# Side-chain swaps in a minibinder for YerC/YecD

The target is the bacterial TrpR-like protein YerC/YecD.

Target sequence: MDWKRKENQRLIEALLIIKNADQAKRFLRDLMTEKEIDEFAKRLKTAEMLSNKISYSNIEKETGFSSTTVARVSKWLNDGTGGYKEIIKNMHHNNSTKIRK

Starting binder sequence: MSVHEQLEAVEQKENRRVRRAAGEVGPEEIARELQRFALQAAREVRDIVRRNRGRLSAAEREQVRDAIDGFDDYAPFDPDIAAIVEDLRRLLRQ

Computed backbone of the complex, before any changes:
């Protein structure tokens, strides 16, 4: 991934503008198809379930993902950039200020 | 077997390997196994596409694109997988 590309930088800038749930919902709805939103939401859920040591079998039942899709999420959770770990940690803090304006 | 069926068989074999490993090995060991399985699947898909160059249906070409997207998740971790992904993209442009 080349984060120096102008298009990628513009996408990151757009995400950083989001300050609340309504803005996030509207941008995701405009940017992505419903199928894409569902896919990415299931990837995050998969990463959360893996972090809680839930079995592949139960994750597949809950998400409808194949074993290879769960495996790819597991690879990025454990060996990626730390992005899943950081987001999941902050969501589990149950901190009302984690989305500060 | 049709190209469609050959591609499906590769995917099903990878799924079975992942499912079996998930029941047998710990978290760190499974990460290496999953990458190894993906490399093997990527090689098999490349062989199928090479043998059928110029003869893939539109549906079979889409099937290959879906496989490429899956293998590309491993590309940052494995230069052999990254090379196969690039080869497959080039072959589909023909």
């Amino acid at each position: 991934m080349d984060w120096k590309r102008k298009e990628n930088q513009r996408l990151i800038e757009a995400l950083l503008i989001i300050k609340n749930a309504d803005q996030a919902k509207r941008f995701l709805r405009d940017l992505m198809t419903e199928k894409e939103i569902d896919e990415f939401a299931k990837r995050l859920k998969t990463a959360e379930m893996l972090s809680n040591k839930i079995s592949y079998s139960n994750i597949e039942k809950e998400t409808g993902f194949s074993s290879t899709t769960v495996a790819r999420v597991s690879k990025w959770l454990n060996d990626g950039t730390g992005g899943y770990k950081e987001i999941i940690k902050n969501m589990h803090h149950n901190n009302s200020t984690k989305i500060r304006k | 077997m049709s190209v469609h069926e050959q591609l499906e068989a590769v995917e099903q074999k990878e799924n079975r390997r992942v499912r079996r490993a998930a029941g047998e090995v710990g978290p760190e060991e499974i990460a290496r196994e999953l990458q190894r399985f993906a490399l093997q699947a990527a090689r098999e898909v490349r062989d199928i596409v090479r043998r059928n160059r110029g003869r893939l249906s539109a549906a079979e070409r889409e099937q290959v694109r879906d496989a490429i997207d899956g293998f590309d998740d491993y590309a940052p971790f494995d230069p052999d997988i990254a090379a196969i992904v690039e080869d497959l993209r080039r072959l589909l442009r023909q």

All complexes here are computer models, so structures and binding outcomes alike are predictions rather than measurements.

## 1. I30->T

The starting design is the first reference, the running best against which a trial is compared. It has no reliable placement on the target, so no contacts can be assigned to I30 in binder helix 2.

The I30->T variant is predicted to recognize the target better and becomes the reference. The smaller, more polar threonine makes no consistent target contact, so the contacts do not explain the gain.

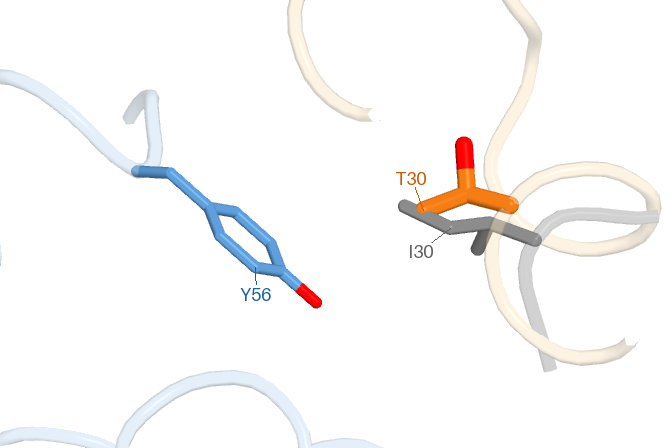
I30->T near target Y56, with the old side chain gray, the new one orange and target residues blue. The close-ups each come from a single predicted structure, whose polar contacts are dashed; some don't hold up in repeat predictions, and the text doesn't count them.

## 2. N15->T

Binder N15, in helix 1, hydrogen-bonds to target T68, including its backbone.

With N15->T, predicted binding suffers badly, and the binder no longer settles in a clear position. Threonine is shorter and probably cannot reproduce the amide's bonding geometry.

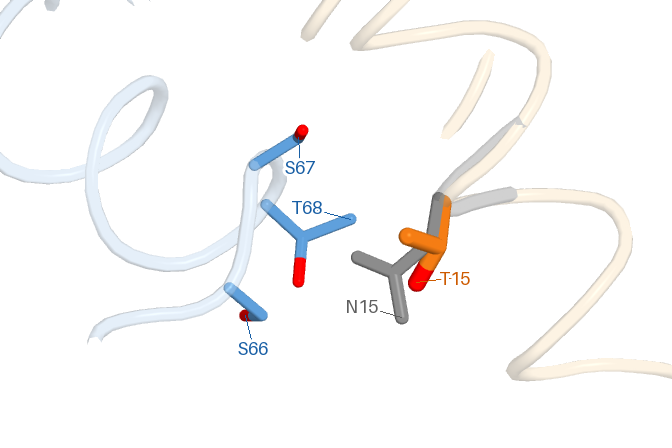
N15->T laid onto the reference pose, with target S66, S67 and T68.

## 3. D73->E + F77->H

In binder helix 3, D73 forms a salt bridge with target R43, rests against R72 and makes a backbone hydrogen bond to W76. Binder F77 nestles among target K75, W76, D79 and G80.

For this binder, D73->E + F77->H greatly hinders modeled binding and leaves its placement uncertain. Polar histidine may replace the phenyl ring poorly, but this trial alone cannot separate the swaps.

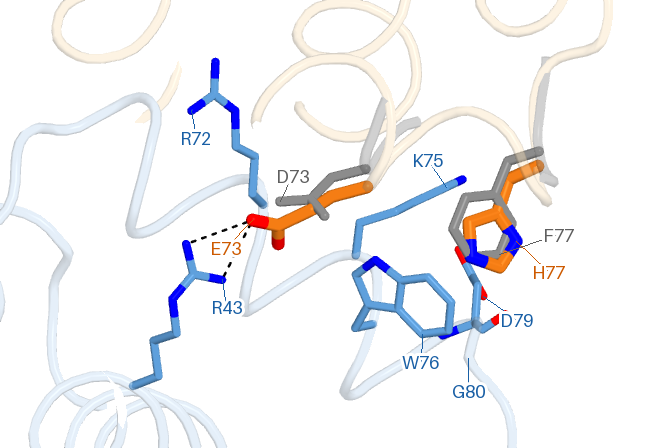
D73->E + F77->H with target R43, R72, K75, W76, D79 and G80.

## 4. V18->H + R19->K

In binder helix 1, V18 lies against target Y56, S67 and T68, while R19 makes a salt bridge with target E60 and a hydrogen bond to S67.

V18->H + R19->K sharply weakens predicted binding, and no dependable complex emerges. Histidine may crowd the valine's site, or lysine may miss arginine's reach and bonding pattern despite keeping its charge.

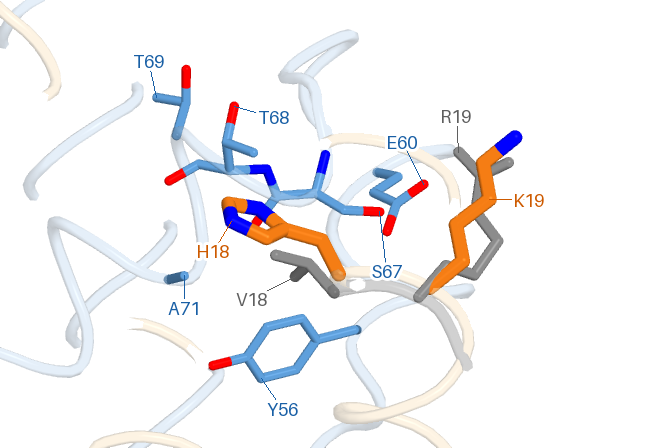
V18->H + R19->K laid onto the reference pose, with target Y56, E60, S67, T68, T69 and A71.

## 5. R19->E

This swap reverses the charge of binder R19, the partner of target E60 and S67.

In the R19->E variant, computed recognition is much poorer and the docking is unresolved. The likely cause is losing the salt bridge, compounded by placing one acid near another.

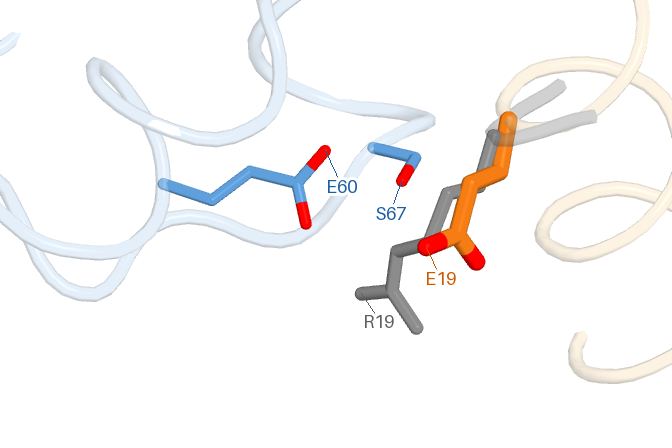
R19->E with target E60 and S67.

## 6. G70->M + Y74->W

In binder helix 3, G70 makes a backbone hydrogen bond to target R72, and Y74 leans against target R72 and K75.

With G70->M + Y74->W, predicted binding suffers severely and the pose becomes unreliable. Both swaps add bulk. Crowding is plausible where glycine allowed a close approach, though neither swap is isolated here.

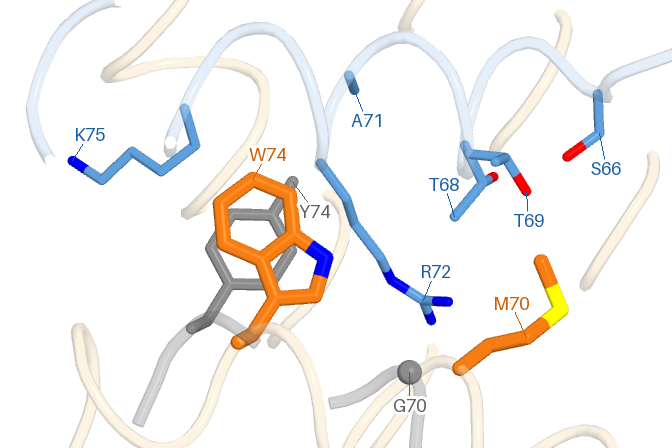
G70->M + Y74->W with target S66, T68, T69, A71, R72 and K75.

## 7. R19->Y

An aromatic ring replaces binder R19, which bonds with target E60 and S67.

R19->Y is expected to hinder binding greatly, and the model finds no settled arrangement. Tyrosine can donate a hydrogen bond but cannot form the salt bridge. Taken with the lysine and glutamate trials, this suggests that arginine's charge and shape suit the site.

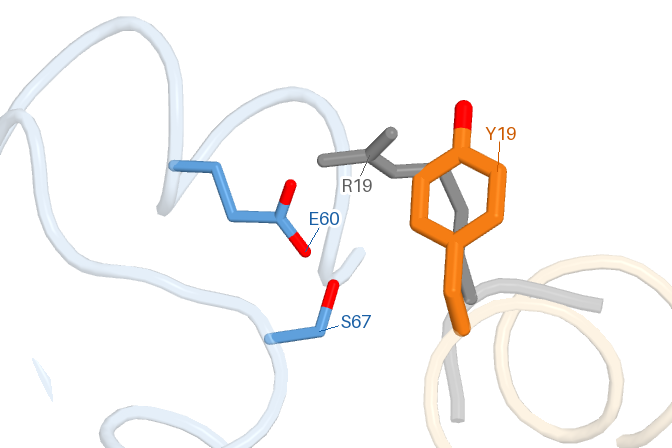
R19->Y with target E60 and S67.

## 8. Y74->F + F77->Y

Binder Y74, against target R72 and K75, loses a hydroxyl. Binder F77, against target K75, W76, D79 and G80, gains one.

Y74->F + F77->Y weakens modeled binding considerably, leaving the binder without a clear position. Both rings survive, so the hydroxyl at one or both sites apparently matters.

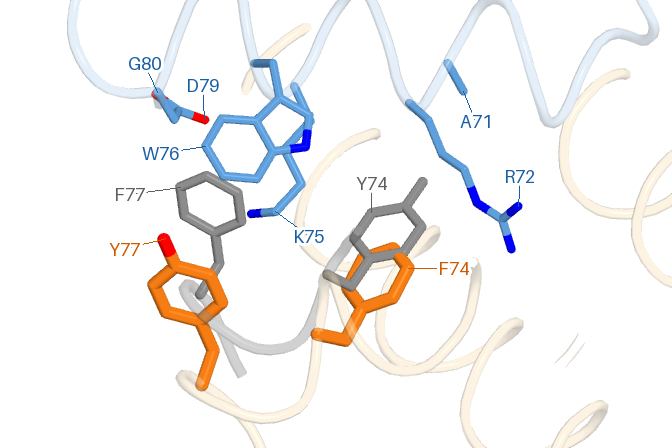
Y74->F + F77->Y with target A71, R72, K75, W76, D79 and G80.

## 9. F77->Y

Now only binder F77 changes, at its site among target K75, W76, D79 and G80.

In the F77->Y variant, predicted recognition is far poorer and the pose is again doubtful. This swap is enough to account for trial 8, leaving Y74->F unjudged. The site seems to favor a nonpolar ring, perhaps lacking room or a partner for a hydroxyl.

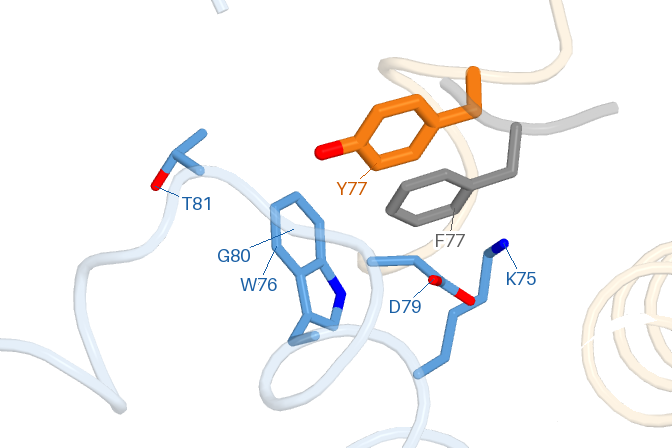
F77->Y with target K75, W76, D79, G80 and T81.

## 10. Q35->K

Binder Q35, in helix 2, hydrogen-bonds to target K75.

With Q35->K, computed binding suffers and the placement is uncertain. Glutamine can accept a hydrogen bond from the target's lysine, whereas another lysine cannot and probably repels it.

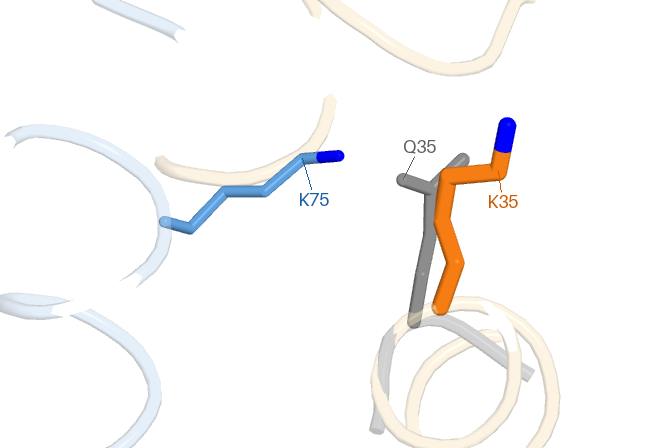
Q35->K with target K75.

## 11. E14->T

Binder E14, in helix 1, rests against target T68.

For this binder, E14->T hinders predicted binding, and no trustworthy pose results. The shorter threonine may fail to reach T68, and its branched side chain is also less favorable in a helix.

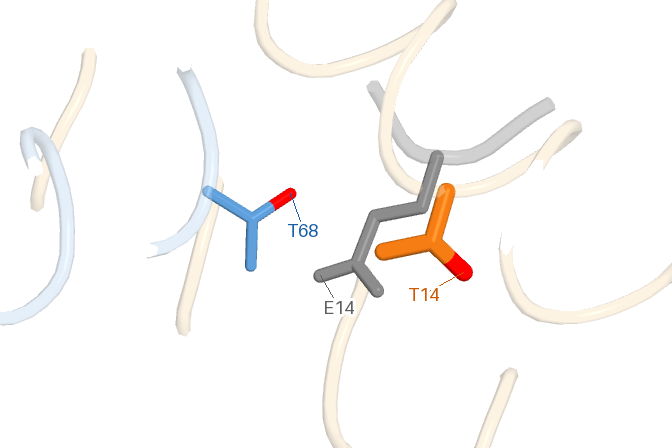
E14->T with target T68.

## 12. A22->L

Binder A22, in helix 1, sets its methyl group against target Y56.

A22->L greatly weakens modeled binding and unsettles the complex. Although leucine is also nonpolar, it is probably too large for this close approach.

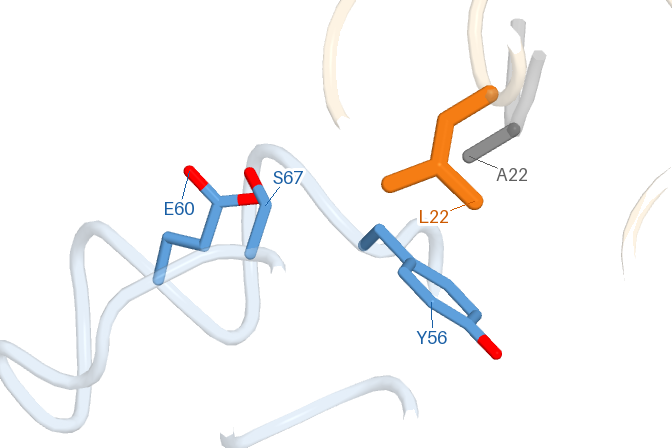
A22->L with target Y56, E60 and S67.

## 13. D73->E

This swap lengthens binder D73, which pairs with target R43, lies against R72 and makes a backbone hydrogen bond to W76.

In the D73->E variant, predicted recognition is far better, making it the new reference. E73 keeps those contacts and adds a salt bridge with target R72. The extra methylene likely lets the carboxylate reach both arginines. Because the background is the same as in trial 3, this points to F77->H as the problem there.

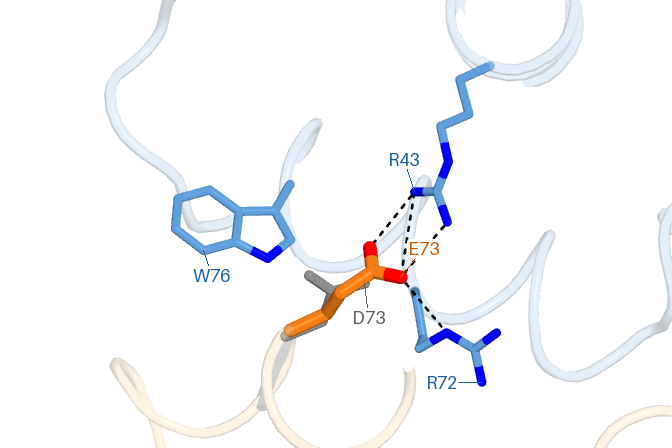
D73->E with target R43, R72 and W76.

## 14. P27->N

Binder P27, in helix 2, has no lasting contact with the target.

With P27->N, computed binding improves, and the swap joins the reference. N27 has no regular target partner either, and binder L34 loses its packing against target A71. The contacts do not explain the gain, though removing proline may let the backbone adjust.

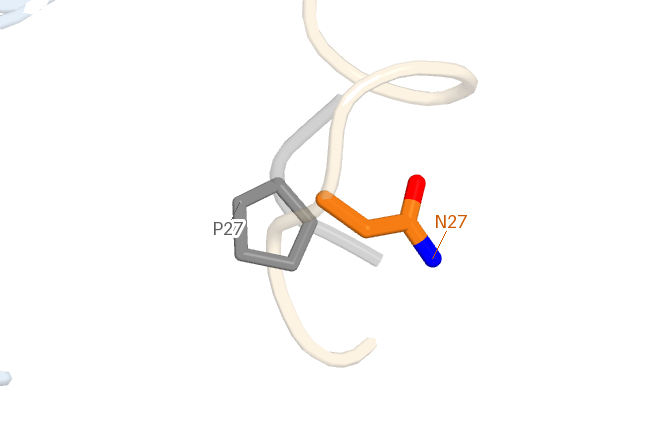
P27->N, with no target residue close enough to draw.

## 15. P76->E

The binder's P76, in helix 3, sits against the target's W76.

For this binder, P76->E hinders predicted binding. Glutamate still touches the tryptophan, but binder N15 loses a hydrogen bond to the backbone of target S67. Proline's rigid, nonpolar ring may suit the aromatic surface better and help position the whole binder.

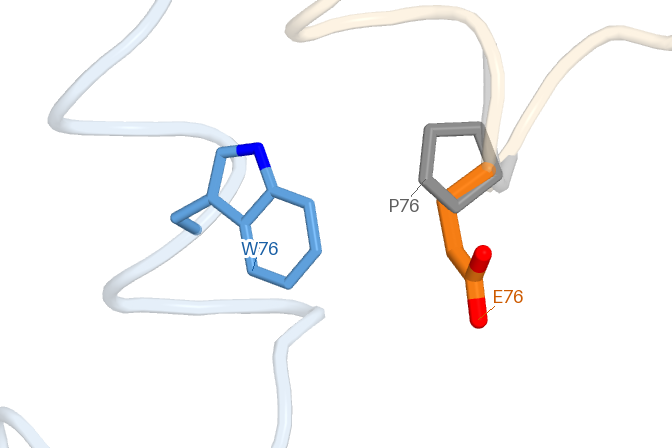
Binder P76->E with target W76.

## 16. R20->E + E33->R

Neither R20 in binder helix 1 nor E33 in helix 2 contacts the target consistently.

R20->E + E33->R leaves modeled binding about unchanged, and the reference stays. The new residues also lack steady contacts and net charge is preserved, which probably explains the tolerance.

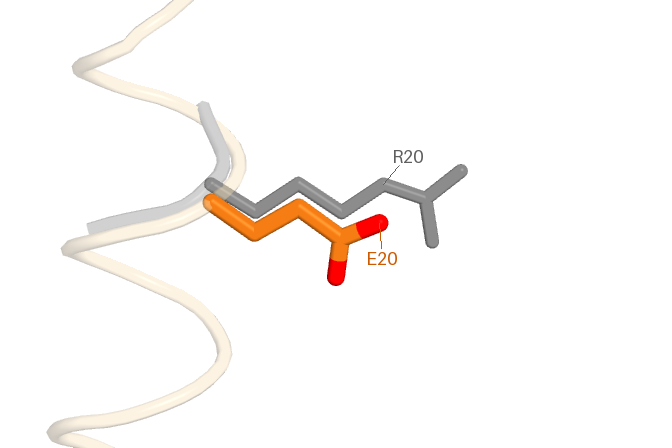
R20->E, with no target residue close enough to draw.

## 17. G70->A

In the current reference, binder G70 only grazes target R72.

In the G70->A variant, predicted recognition is poorer. Yet alanine fits against target R72, and binder V18 gains contact with target T68, so added contact need not help. Even a methyl may disturb the close approach, consistent with the methionine in trial 6.

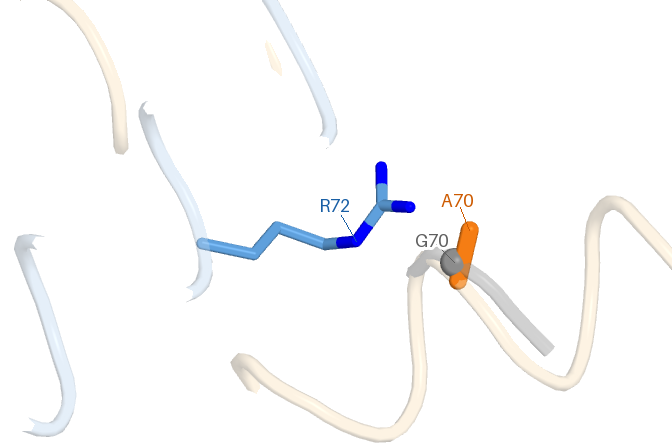
G70->A with target R72.

## 18. Y74->W

This swap enlarges binder Y74, which lies against target R72 and K75.

With Y74->W, computed binding is essentially unaffected, and the reference keeps tyrosine. Tryptophan retains those contacts and extends to target A71, so either ring seems to serve. That casts suspicion on G70->M in trial 6, although the reference has since changed.

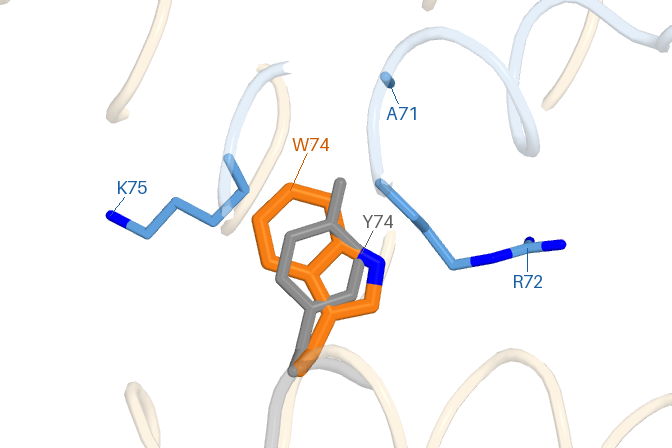
Y74->W with target A71, R72 and K75.

## 19. R32->N + L34->A

In binder helix 2, R32 has no stable target contact, and L34 only brushes target Y56 and A71.

For this binder, R32->N + L34->A helps predicted binding, and both swaps are kept. N32 hydrogen-bonds to target K75, while A34 skims A71. Binder N27 now rests against target L50, and binder N15 against target S67 and T68. Binder N15 gives up one of its hydrogen bonds to T68, and binder R19 its bond to S67.

Removing a positive charge near K75 and trimming the leucine may both help the helix settle, but neither swap can be credited alone.

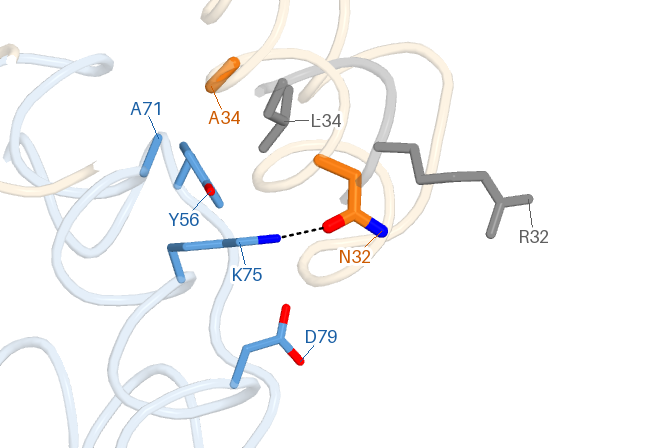
R32->N + L34->A with target Y56, A71, K75 and D79.

## What the target wants

The best design carries P27->N + I30->T + R32->N + L34->A + D73->E. It has a confidently modeled interface and is predicted to bind far better than the start.

Final binder sequence: MSVHEQLEAVEQKENRRVRRAAGEVGNEETANEAQRFALQAAREVRDIVRRNRGRLSAAEREQVRDAIDGFDEYAPFDPDIAAIVEDLRRLLRQ

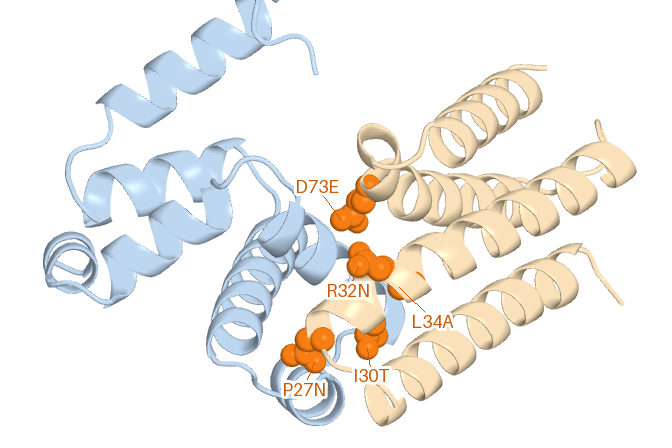
The final complex, with the target pale blue, the binder pale orange and side chains that differ from the start as orange spheres.

On binder helix 1, the predictions favor E14 against target T68, the N15 amide bonding to the backbone of target S67 and T68, and R19 pairing with target E60. Compact V18 and A22 cover target Y56, though V18 is never varied alone.

On helix 2, they favor neutral hydrogen-bond acceptors facing target K75, as binder Q35 and N32 provide. In the final model, binder N27 and T30 also rest against target Y56, and N27 bonds to the backbone of target I54. Binder E28 sits near the like-charged target D79, an untested possible weak point.

On helix 3, they favor the long acid E73 between target R43 and R72, glycine at 70, tyrosine or tryptophan at 74, proline at 76 against the target's tryptophan, and phenylalanine at 77 among target K75, W76, D79 and G80.

The predictions argue against added bulk at binder positions 22 and 70, threonine at 14 or 15, a polar ring at 77, an acid at 19 or 76, and a positive charge facing target K75.